Antibody Fv against nucleoside 2-deoxyribosyltransferase from a Prolixibacteraceae bacterium

The target is a nucleoside 2-deoxyribosyltransferase, an enzyme family that moves deoxyribose between nucleobases; the chain used here may be only one domain of it. Every structure and every binding outcome on this page is computed from models of the complex, not measured.

Target sequence: MKIYISGKITGLKPEQFMPVFEKAESLLREAGYTNIVNPTKLGIHTGEDWSRAMAICMPELETCDAIYMLDNWRESFGARHELHRAMHRRIRIMFGPEDIN

The binder is an antibody Fv, a heavy and a light variable domain. Residues are numbered sequentially along each chain, and binder residues are always labelled heavy or light.

Starting design, the first baseline: VH: QVQLVQSGSEVKKPGASVKVSCKASGYTSKAIAISWVRQAPGQGLEWMGWIFPLFGETKYGNNLQGRVTVTTDTSTATAYMEVRSLTSDDTAVYYCAREDFTTPSGSEDVWGQGTLVTVSS VL: DVVMTQSPLSLPVTLGQPASISCRSSQSLRDSNGITYLNWFQQRPGQSPRRLIYKLSNRDSGVPDRFSGSGSGTTFTLKISRVEAEDVGIYYCMQNHYSPETFGQGTKVEIK

In silico complex, binder last:
Amino acid sequence: MKIYISGKITGLKPEQFMPVFEKAESLLREAGYTNIVNPTKLGIHTGEDWSRAMAICMPELETCDAIYMLDNWRESFGARHELHRAMHRRIRIMFGPEDIN
Amino acid sequence: QVQLVQSGSEVKKPGASVKVSCKASGYTSKAIAISWVRQAPGQGLEWMGWIFPLFGETKYGNNLQGRVTVTTDTSTATAYMEVRSLTSDDTAVYYCAREDFTTPSGSEDVWGQGTLVTVSS
Amino acid sequence: DVVMTQSPLSLPVTLGQPASISCRSSQSLRDSNGITYLNWFQQRPGQSPRRLIYKLSNRDSGVPDRFSGSGSGTTFTLKISRVEAEDVGIYYCMQNHYSPETFGQGTKVEIK
């Protein structure tokens, strides 16, 4: 099962978003998932525009079986766009730790 | 367990409108699609449209575009489907269906009991 | 609109025997990632429809394993390995790759 982590990166500094994504990845690994796409590990820089970030992330999402939404997803245009695409692709959606299993 | 309960049968005259409700009892997640499907007597299923309430996004069947409106009321967990300018060809059982994308299986499908709408002169 | 064509339209079956229903789409239902958006529904007499299969071959929760779906991008099959009395009803294929979503005309399964 391949899981994509979705949340706010644009407009935040690495010390603000990296711990949140790493915590989510750790939770998923503790639950037994091994195939995790963490966008912070795809070479996306904080100065990169939204269109370029989506061009890197969207193909990864479209090959996933599930999307894990970080709590800040509502504040992120990118995360909202990823969630919208996931629903159209009938990808499983996890809104927090309670949805992991 | 989620159940979808639809409003009761209706008899309408040509040119009128009908609004069918579909209320979810039980748990309702944020990421759902609500679809409307109708079945004329002795006929097959016809997809009418759907709504993603989280985004307020709707899509409609090409034959029905312009006459059909789908809405939701999140506070009451109720979806609505309105068909305007009714003709006898709109006589059918109207079903709502809900797809939930947050389940462990990744998708789950639940249907309402159906609402008979009869259009007669 | 994508046209979905089922055959046969009427299928008399014998209890305990296999049954097979075909469906064909006017366009490929496969996306660029190899996912095929073909679904199968069952409508028992006097009941609402129920989804059996989604994304070509995935059984919905609570669907018996005697039901299986397979196919290509345009040609699809629903198989019932051992027909039971409760399998009587009308079966529909449906595509949700293109808008509008479209159904086949249905296959009525009856016990001989």

The target site is mostly helix, with a neighbouring strand and loop, and it is rich in arginine: R74, R80, R85, R89, R90 and R92. Among these sit greasier residues, namely W73, L83, M87, I93 and F95. The heavy chain covers the greasy part. In CDR-H2, heavy F52 rests on target M87 and H88, heavy L54 on W73 and L83, and heavy F55 on L83, H84 and M87, while heavy E57 hydrogen-bonds to H84 and H88. In CDR-H3, heavy F101 lies against M87, R90 and I93, and heavy E99 forms a salt bridge with R90. The light chain works along the arginines: light D31 pairs with R89 and light E101 with R90, while light N33 hydrogen-bonds to the backbone of E62.

The first mutant is light K55E, in CDR-L2. Of the two, the baseline and the K55E mutant, the better predicted binder is the baseline, by a wide margin, so it stays. Light K55 uses its side chain to hydrogen-bond to the backbone of target R89 and R90. Light E55 instead forms a salt bridge with R89, while light E101 loses its own with R90. The likely reason is that one new ion pair does not repay the backbone hydrogen bonds and the neighbouring pair that go missing.

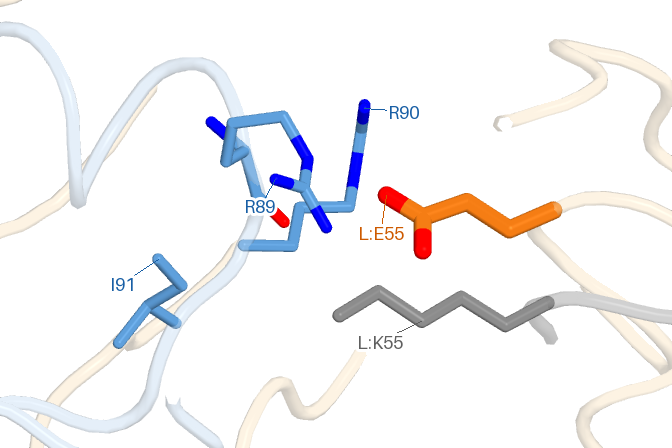
Light K55E in close-up, with the old side chain in gray, the new one in orange and target residues R89, R90 and I91 in blue. Here and below, any dashes link polar atoms that lie close in one sampled model; the text goes by what most predictions agree on, which may be fewer bonds.

The next mutant combines two CDR-H2 changes, heavy F52E and heavy E57Y. As a result of the pair, predicted affinity decreases sharply, and the baseline is kept. In the baseline, heavy F52 covers target M87 and H88, and heavy E57 hydrogen-bonds to H84 and H88. The model does not place either new side chain reliably, so their contacts cannot be read. A charged glutamate is probably a poor substitute for phenylalanine beside M87, but the two changes were made together and their shares cannot be separated.

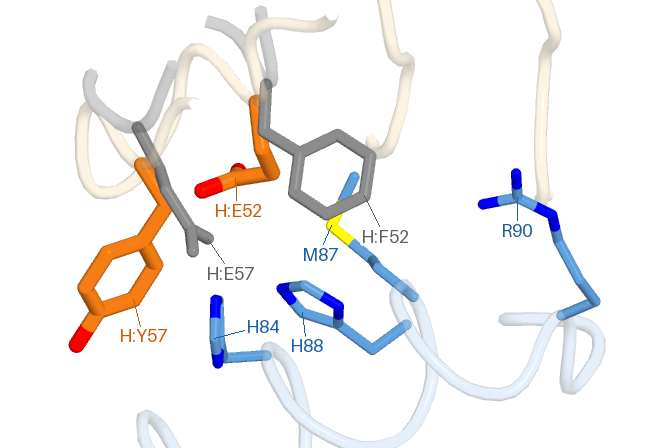
Heavy F52E and heavy E57Y in close-up, with target residues H84, M87, H88 and R90.

Heavy F55N changes another CDR-H2 aromatic. It is predicted to impair binding, and the expected loss is large; the baseline does not move. Heavy F55 sits against target L83, H84 and M87. Heavy N55 has no reliable modelled position, so what it contacts is unknown. The plausible reason is polarity: asparagine is smaller and more polar than phenylalanine, and offers little to a patch formed partly by leucine and methionine.

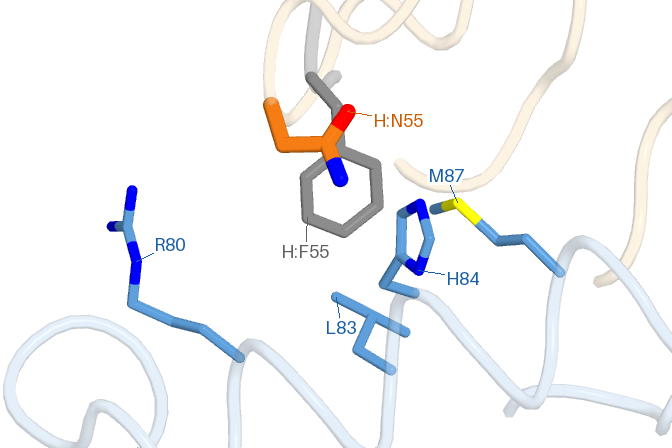
Heavy F55N in close-up, with target residues R80, L83, H84 and M87.

The next mutant carries heavy K30A in CDR-H1 and heavy G106D in CDR-H3. Introducing both into the binder roughly keeps its predicted affinity for the target, and the baseline is retained. Heavy K30 lies against target F95 but also places its positive charge near that of R74; heavy A30 makes no lasting contact. Heavy G106 only grazes R90 and R92, and heavy D106 does not hold on to either. Perhaps losing the lysine's contact with F95 is offset by relief from the repulsion at R74.

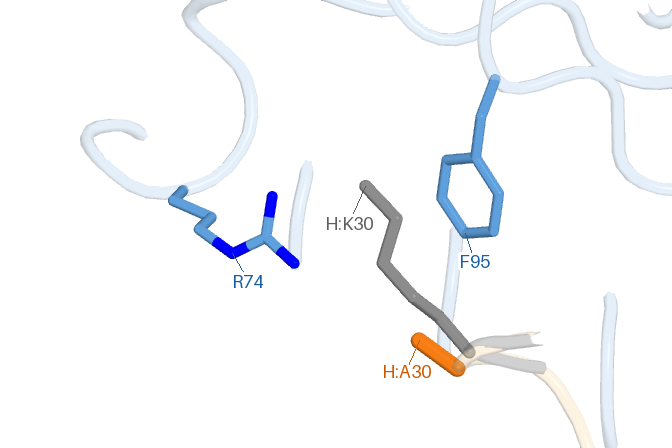
Heavy K30A in close-up, with target residues R74 and F95.

Evaluated next is heavy F101Y, in CDR-H3. This mutant is predicted to bind more weakly than the baseline, which therefore stays. Heavy F101 and heavy Y101 touch the same target residues, M87, R90 and I93, and both keep the backbone-to-backbone hydrogen bond with I93. The light chain even gains contacts, light N33 with T63 and light Y37 with R89. The contacts therefore do not explain the drop; the added polar hydroxyl in a partly greasy spot is one possible cost.

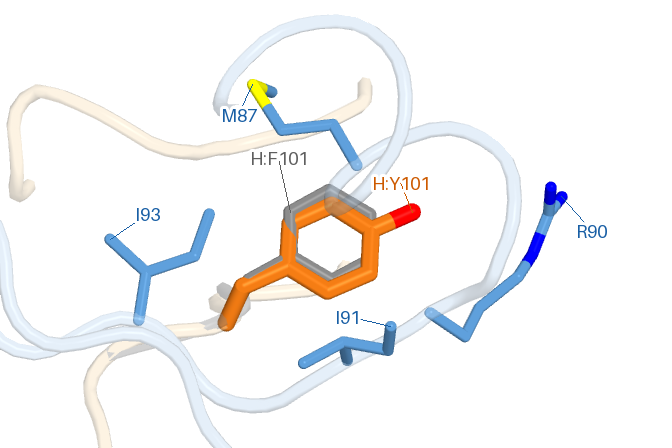
Heavy F101Y in close-up, with target residues M87, R90, I91 and I93.

Heavy E99I swaps an acid for a greasy side chain in CDR-H3. Benchmarked against the baseline, this mutant ranks lower for predicted binding, and it is not carried forward. Heavy E99 forms a salt bridge with target R90, whereas heavy I99 makes no lasting contact with the target. The likely reason is that isoleucine has no charge with which to answer the arginine.

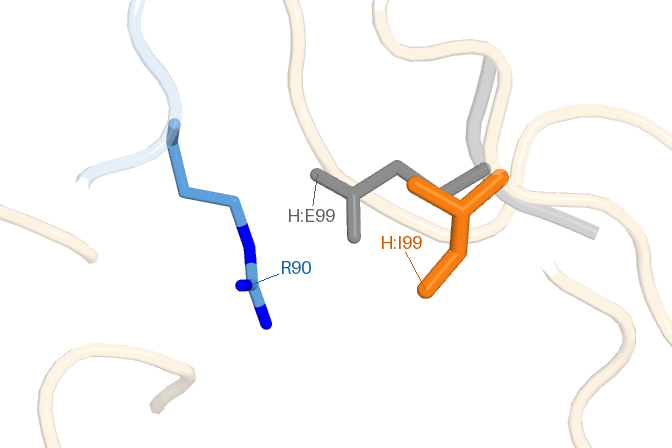
Heavy E99I in close-up, with target residue R90.

Another mutant pairs heavy F52I in CDR-H2 with heavy E99Y in CDR-H3. Of the two, the baseline and this double mutant, the better predicted binder is the baseline, which remains in place. Heavy I52 still touches target M87 but no longer reaches H88. Heavy Y99 lies against R90 without the salt bridge that heavy E99 made. Light N33 gains a hydrogen bond to D65. Loss of the charge pair probably contributes, as the E99I result suggests, but the share owed to F52I is not isolated.

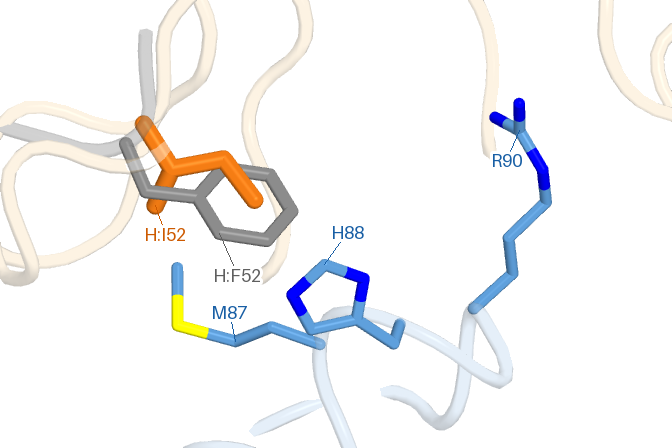
Heavy F52I, made together with heavy E99Y, in close-up with target residues M87, H88 and R90.

Light E101Y is a change in CDR-L3. As a result of it, predicted affinity increases, and this mutant becomes the new baseline. Light E101 forms a salt bridge with target R90; light Y101 gives that up, but hydrogen-bonds to R90 and lies against it. Light Y37 also comes to rest on R89. Since heavy E99 already supplies an acid to R90, an uncharged side chain may be the better partner from the light side.

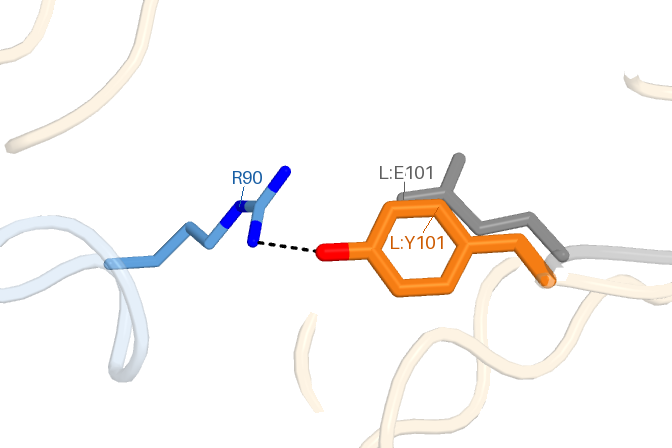
Light E101Y in close-up, with target residue R90.

Light D31Y, in CDR-L1, is made on that new baseline. It is predicted to improve binding, and it is carried forward as the baseline. Light D31 forms a salt bridge with target R89. Light Y31 instead hydrogen-bonds to E62 and lies against both E62 and R89. Light Y37 gains a hydrogen bond to the backbone of R89, while light K55 loses its own there and light Y101 no longer lies against R90. A likely reason is that tyrosine, being uncharged and large, can engage the acidic E62 and the basic R89 together.

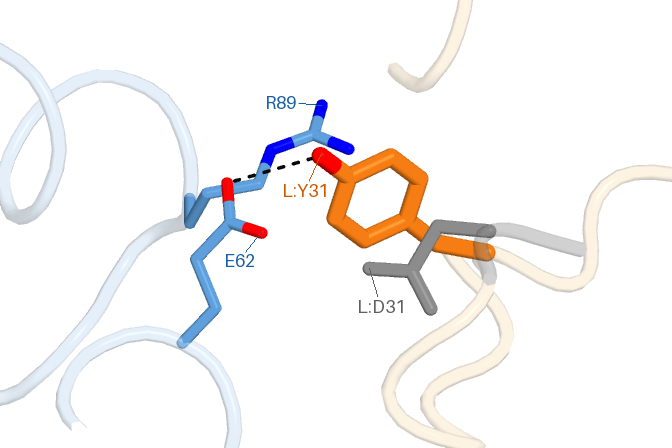
Light D31Y in close-up, with target residues E62 and R89.

Two CDR-H3 changes come next, heavy F101P and heavy T103N. Introducing them into the binder roughly keeps its predicted affinity for the target, so the baseline is unchanged. Heavy P101 holds on to target M87, I93 and the backbone hydrogen bond but drops R90, and heavy N103 loses the hydrogen bond that the backbone of heavy T103 made to R92. Heavy A31 and heavy F52 also lose contacts, while heavy W50 gains M87, heavy F55 gains R80 and heavy P104 gains N101. These gains may offset the losses.

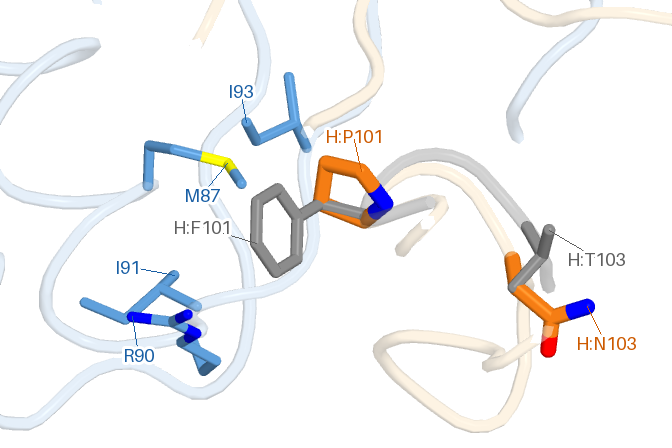
Heavy F101P and heavy T103N in close-up, with target residues M87, R90, I91 and I93.

Evaluated next is light S99D, in CDR-L3. This mutant is predicted to bind about as strongly as the baseline, which stays. Neither light S99 nor light D99 makes a lasting contact with the target. With no clear partner in reach, the new negative charge probably has little to act on.

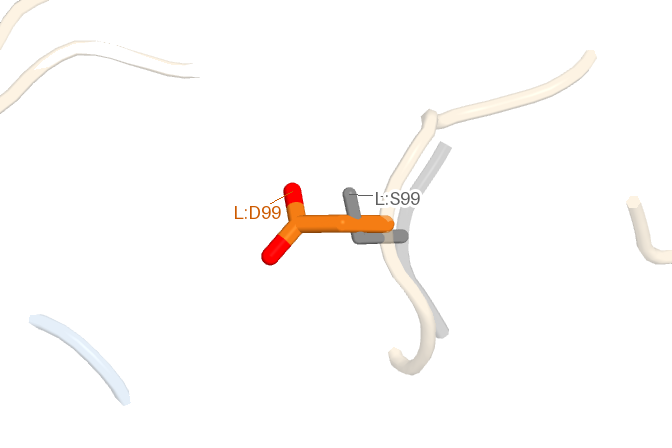
Light S99D in close-up, with no target residue close enough to be drawn.

Light H97K is also in CDR-L3. Benchmarked against the baseline, this mutant ranks about equal for predicted binding and is not adopted. Light H97 and light K97 both have only a marginal contact with target R89. That may be why a lysine beside an arginine carries no visible penalty here.

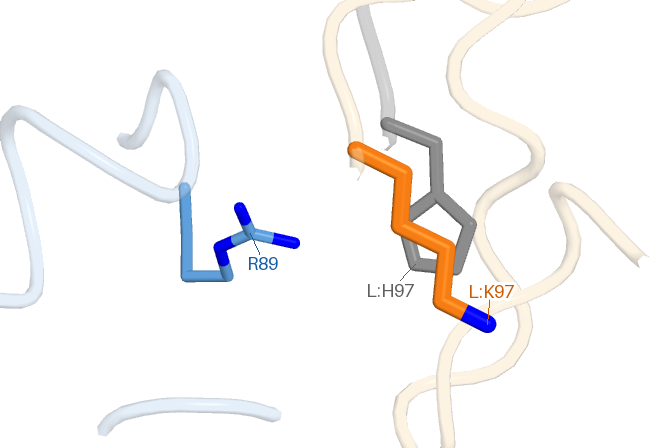
Light H97K in close-up, with target residue R89.

Light Y101L returns to a position changed earlier. Of the two, the baseline and the Y101L mutant, the better predicted binder is neither, and the baseline stays. Light Y101 hydrogen-bonds to target R90; light L101 makes no lasting contact, though heavy P104 gains one with N101. This fits the idea that an uncharged residue is tolerated here, and that the tyrosine's hydrogen bond is worth little on its own.

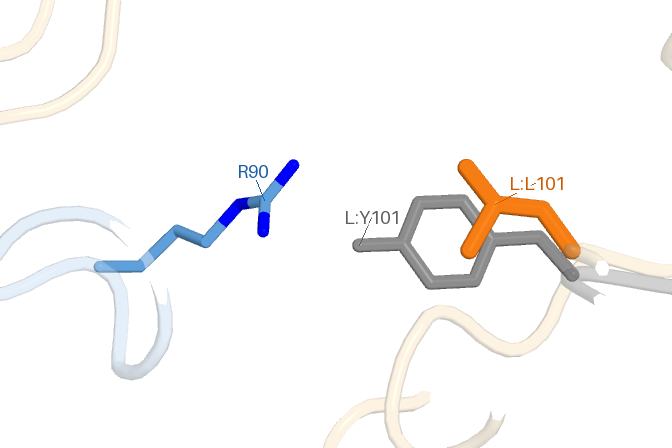
Light Y101L in close-up, with target residue R90.

The next mutant joins light S99D to light P100V, its neighbour in CDR-L3. As a result of the two changes, predicted affinity increases, and the mutant becomes the baseline. Light D99 now just reaches target H88, while light V100, like light P100, has no lasting contact. Because S99D alone leaves the prediction about level, the gain seems to need P100V, either by itself or with D99. The contacts do not show why.

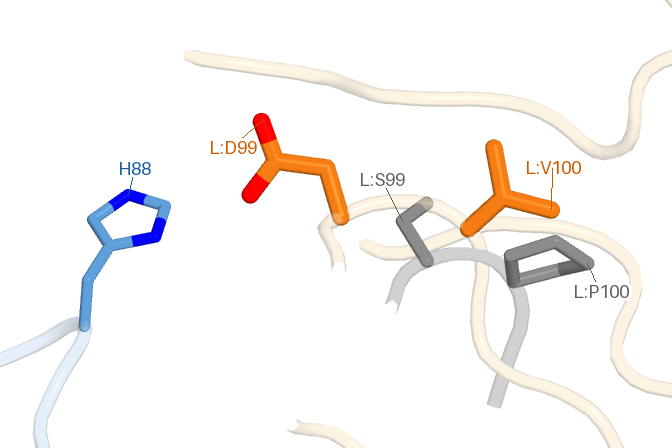
Light S99D and light P100V in close-up, with target residue H88.

Light Y98H is one more CDR-L3 change. It is predicted to make little difference to binding, and the baseline is kept. Neither light Y98 nor light H98 has a lasting contact with the target. Heavy T102 loses its contact with I93, apparently at no net cost. A side chain that does not meet the target has little direct part to play, which may be all there is to it.

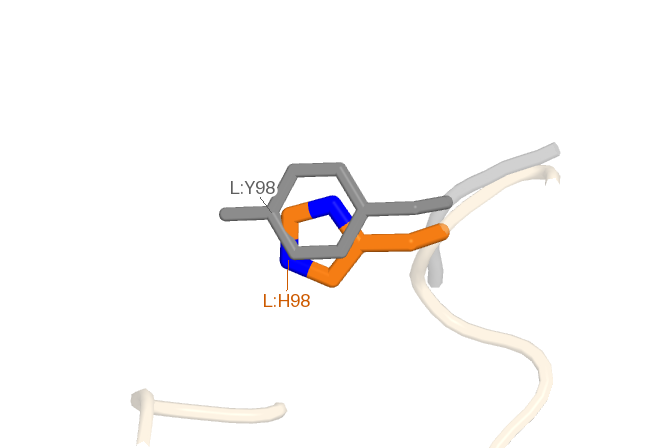
Light Y98H in close-up, with no target residue close enough to be drawn.

The overall best is therefore the mutant with light S99D and light P100V, built on light E101Y and light D31Y. It is predicted to bind far better than the starting design, with an interface modelled confidently.

Final design: VH: QVQLVQSGSEVKKPGASVKVSCKASGYTSKAIAISWVRQAPGQGLEWMGWIFPLFGETKYGNNLQGRVTVTTDTSTATAYMEVRSLTSDDTAVYYCAREDFTTPSGSEDVWGQGTLVTVSS VL: DVVMTQSPLSLPVTLGQPASISCRSSQSLRYSNGITYLNWFQQRPGQSPRRLIYKLSNRDSGVPDRFSGSGSGTTFTLKISRVEAEDVGIYYCMQNHYDVYTFGQGTKVEIK

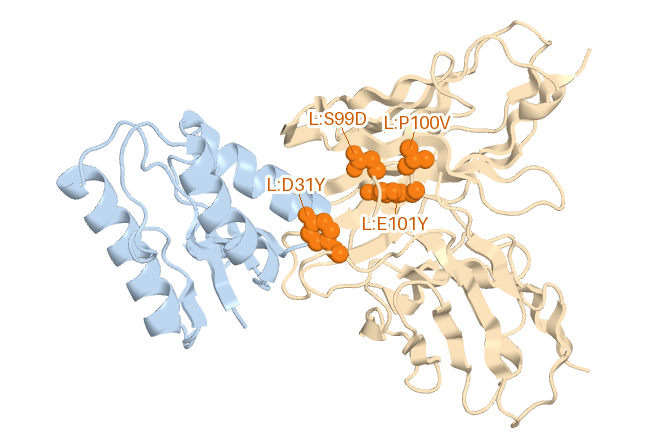
The whole final complex, with the target in pale blue, the binder in pale orange and the side chains that differ from the start as orange spheres.

What this target wants from a binder, as far as the predictions go, is a greasy heavy-chain centre with a few well-placed polar contacts around it. They favor a large aromatic at heavy 55, against L83, H84 and M87, and disfavor asparagine there. Heavy F52 is best left alone, though both of its replacements were tested alongside another change. At heavy 101, phenylalanine is favored over tyrosine; proline holds level only in company with T103N, so the aromatic ring may not be essential.

Charge matters by position. The predictions favor an acid at heavy 99 to pair with R90, and a lysine at light 55 to hydrogen-bond to the target backbone. More acid is not automatically better in this arginine-rich site: glutamate at light 55 is strongly disfavored, and at light 101 the uncharged tyrosine is favored over glutamate, with leucine about level with tyrosine. At light 31, tyrosine is favored over aspartate, as it meets both E62 and R89.

Light 97 and 98 tolerate the changes tried, and light S99D matters little alone. Light P100V is worth keeping with S99D, although its predicted benefit is unexplained.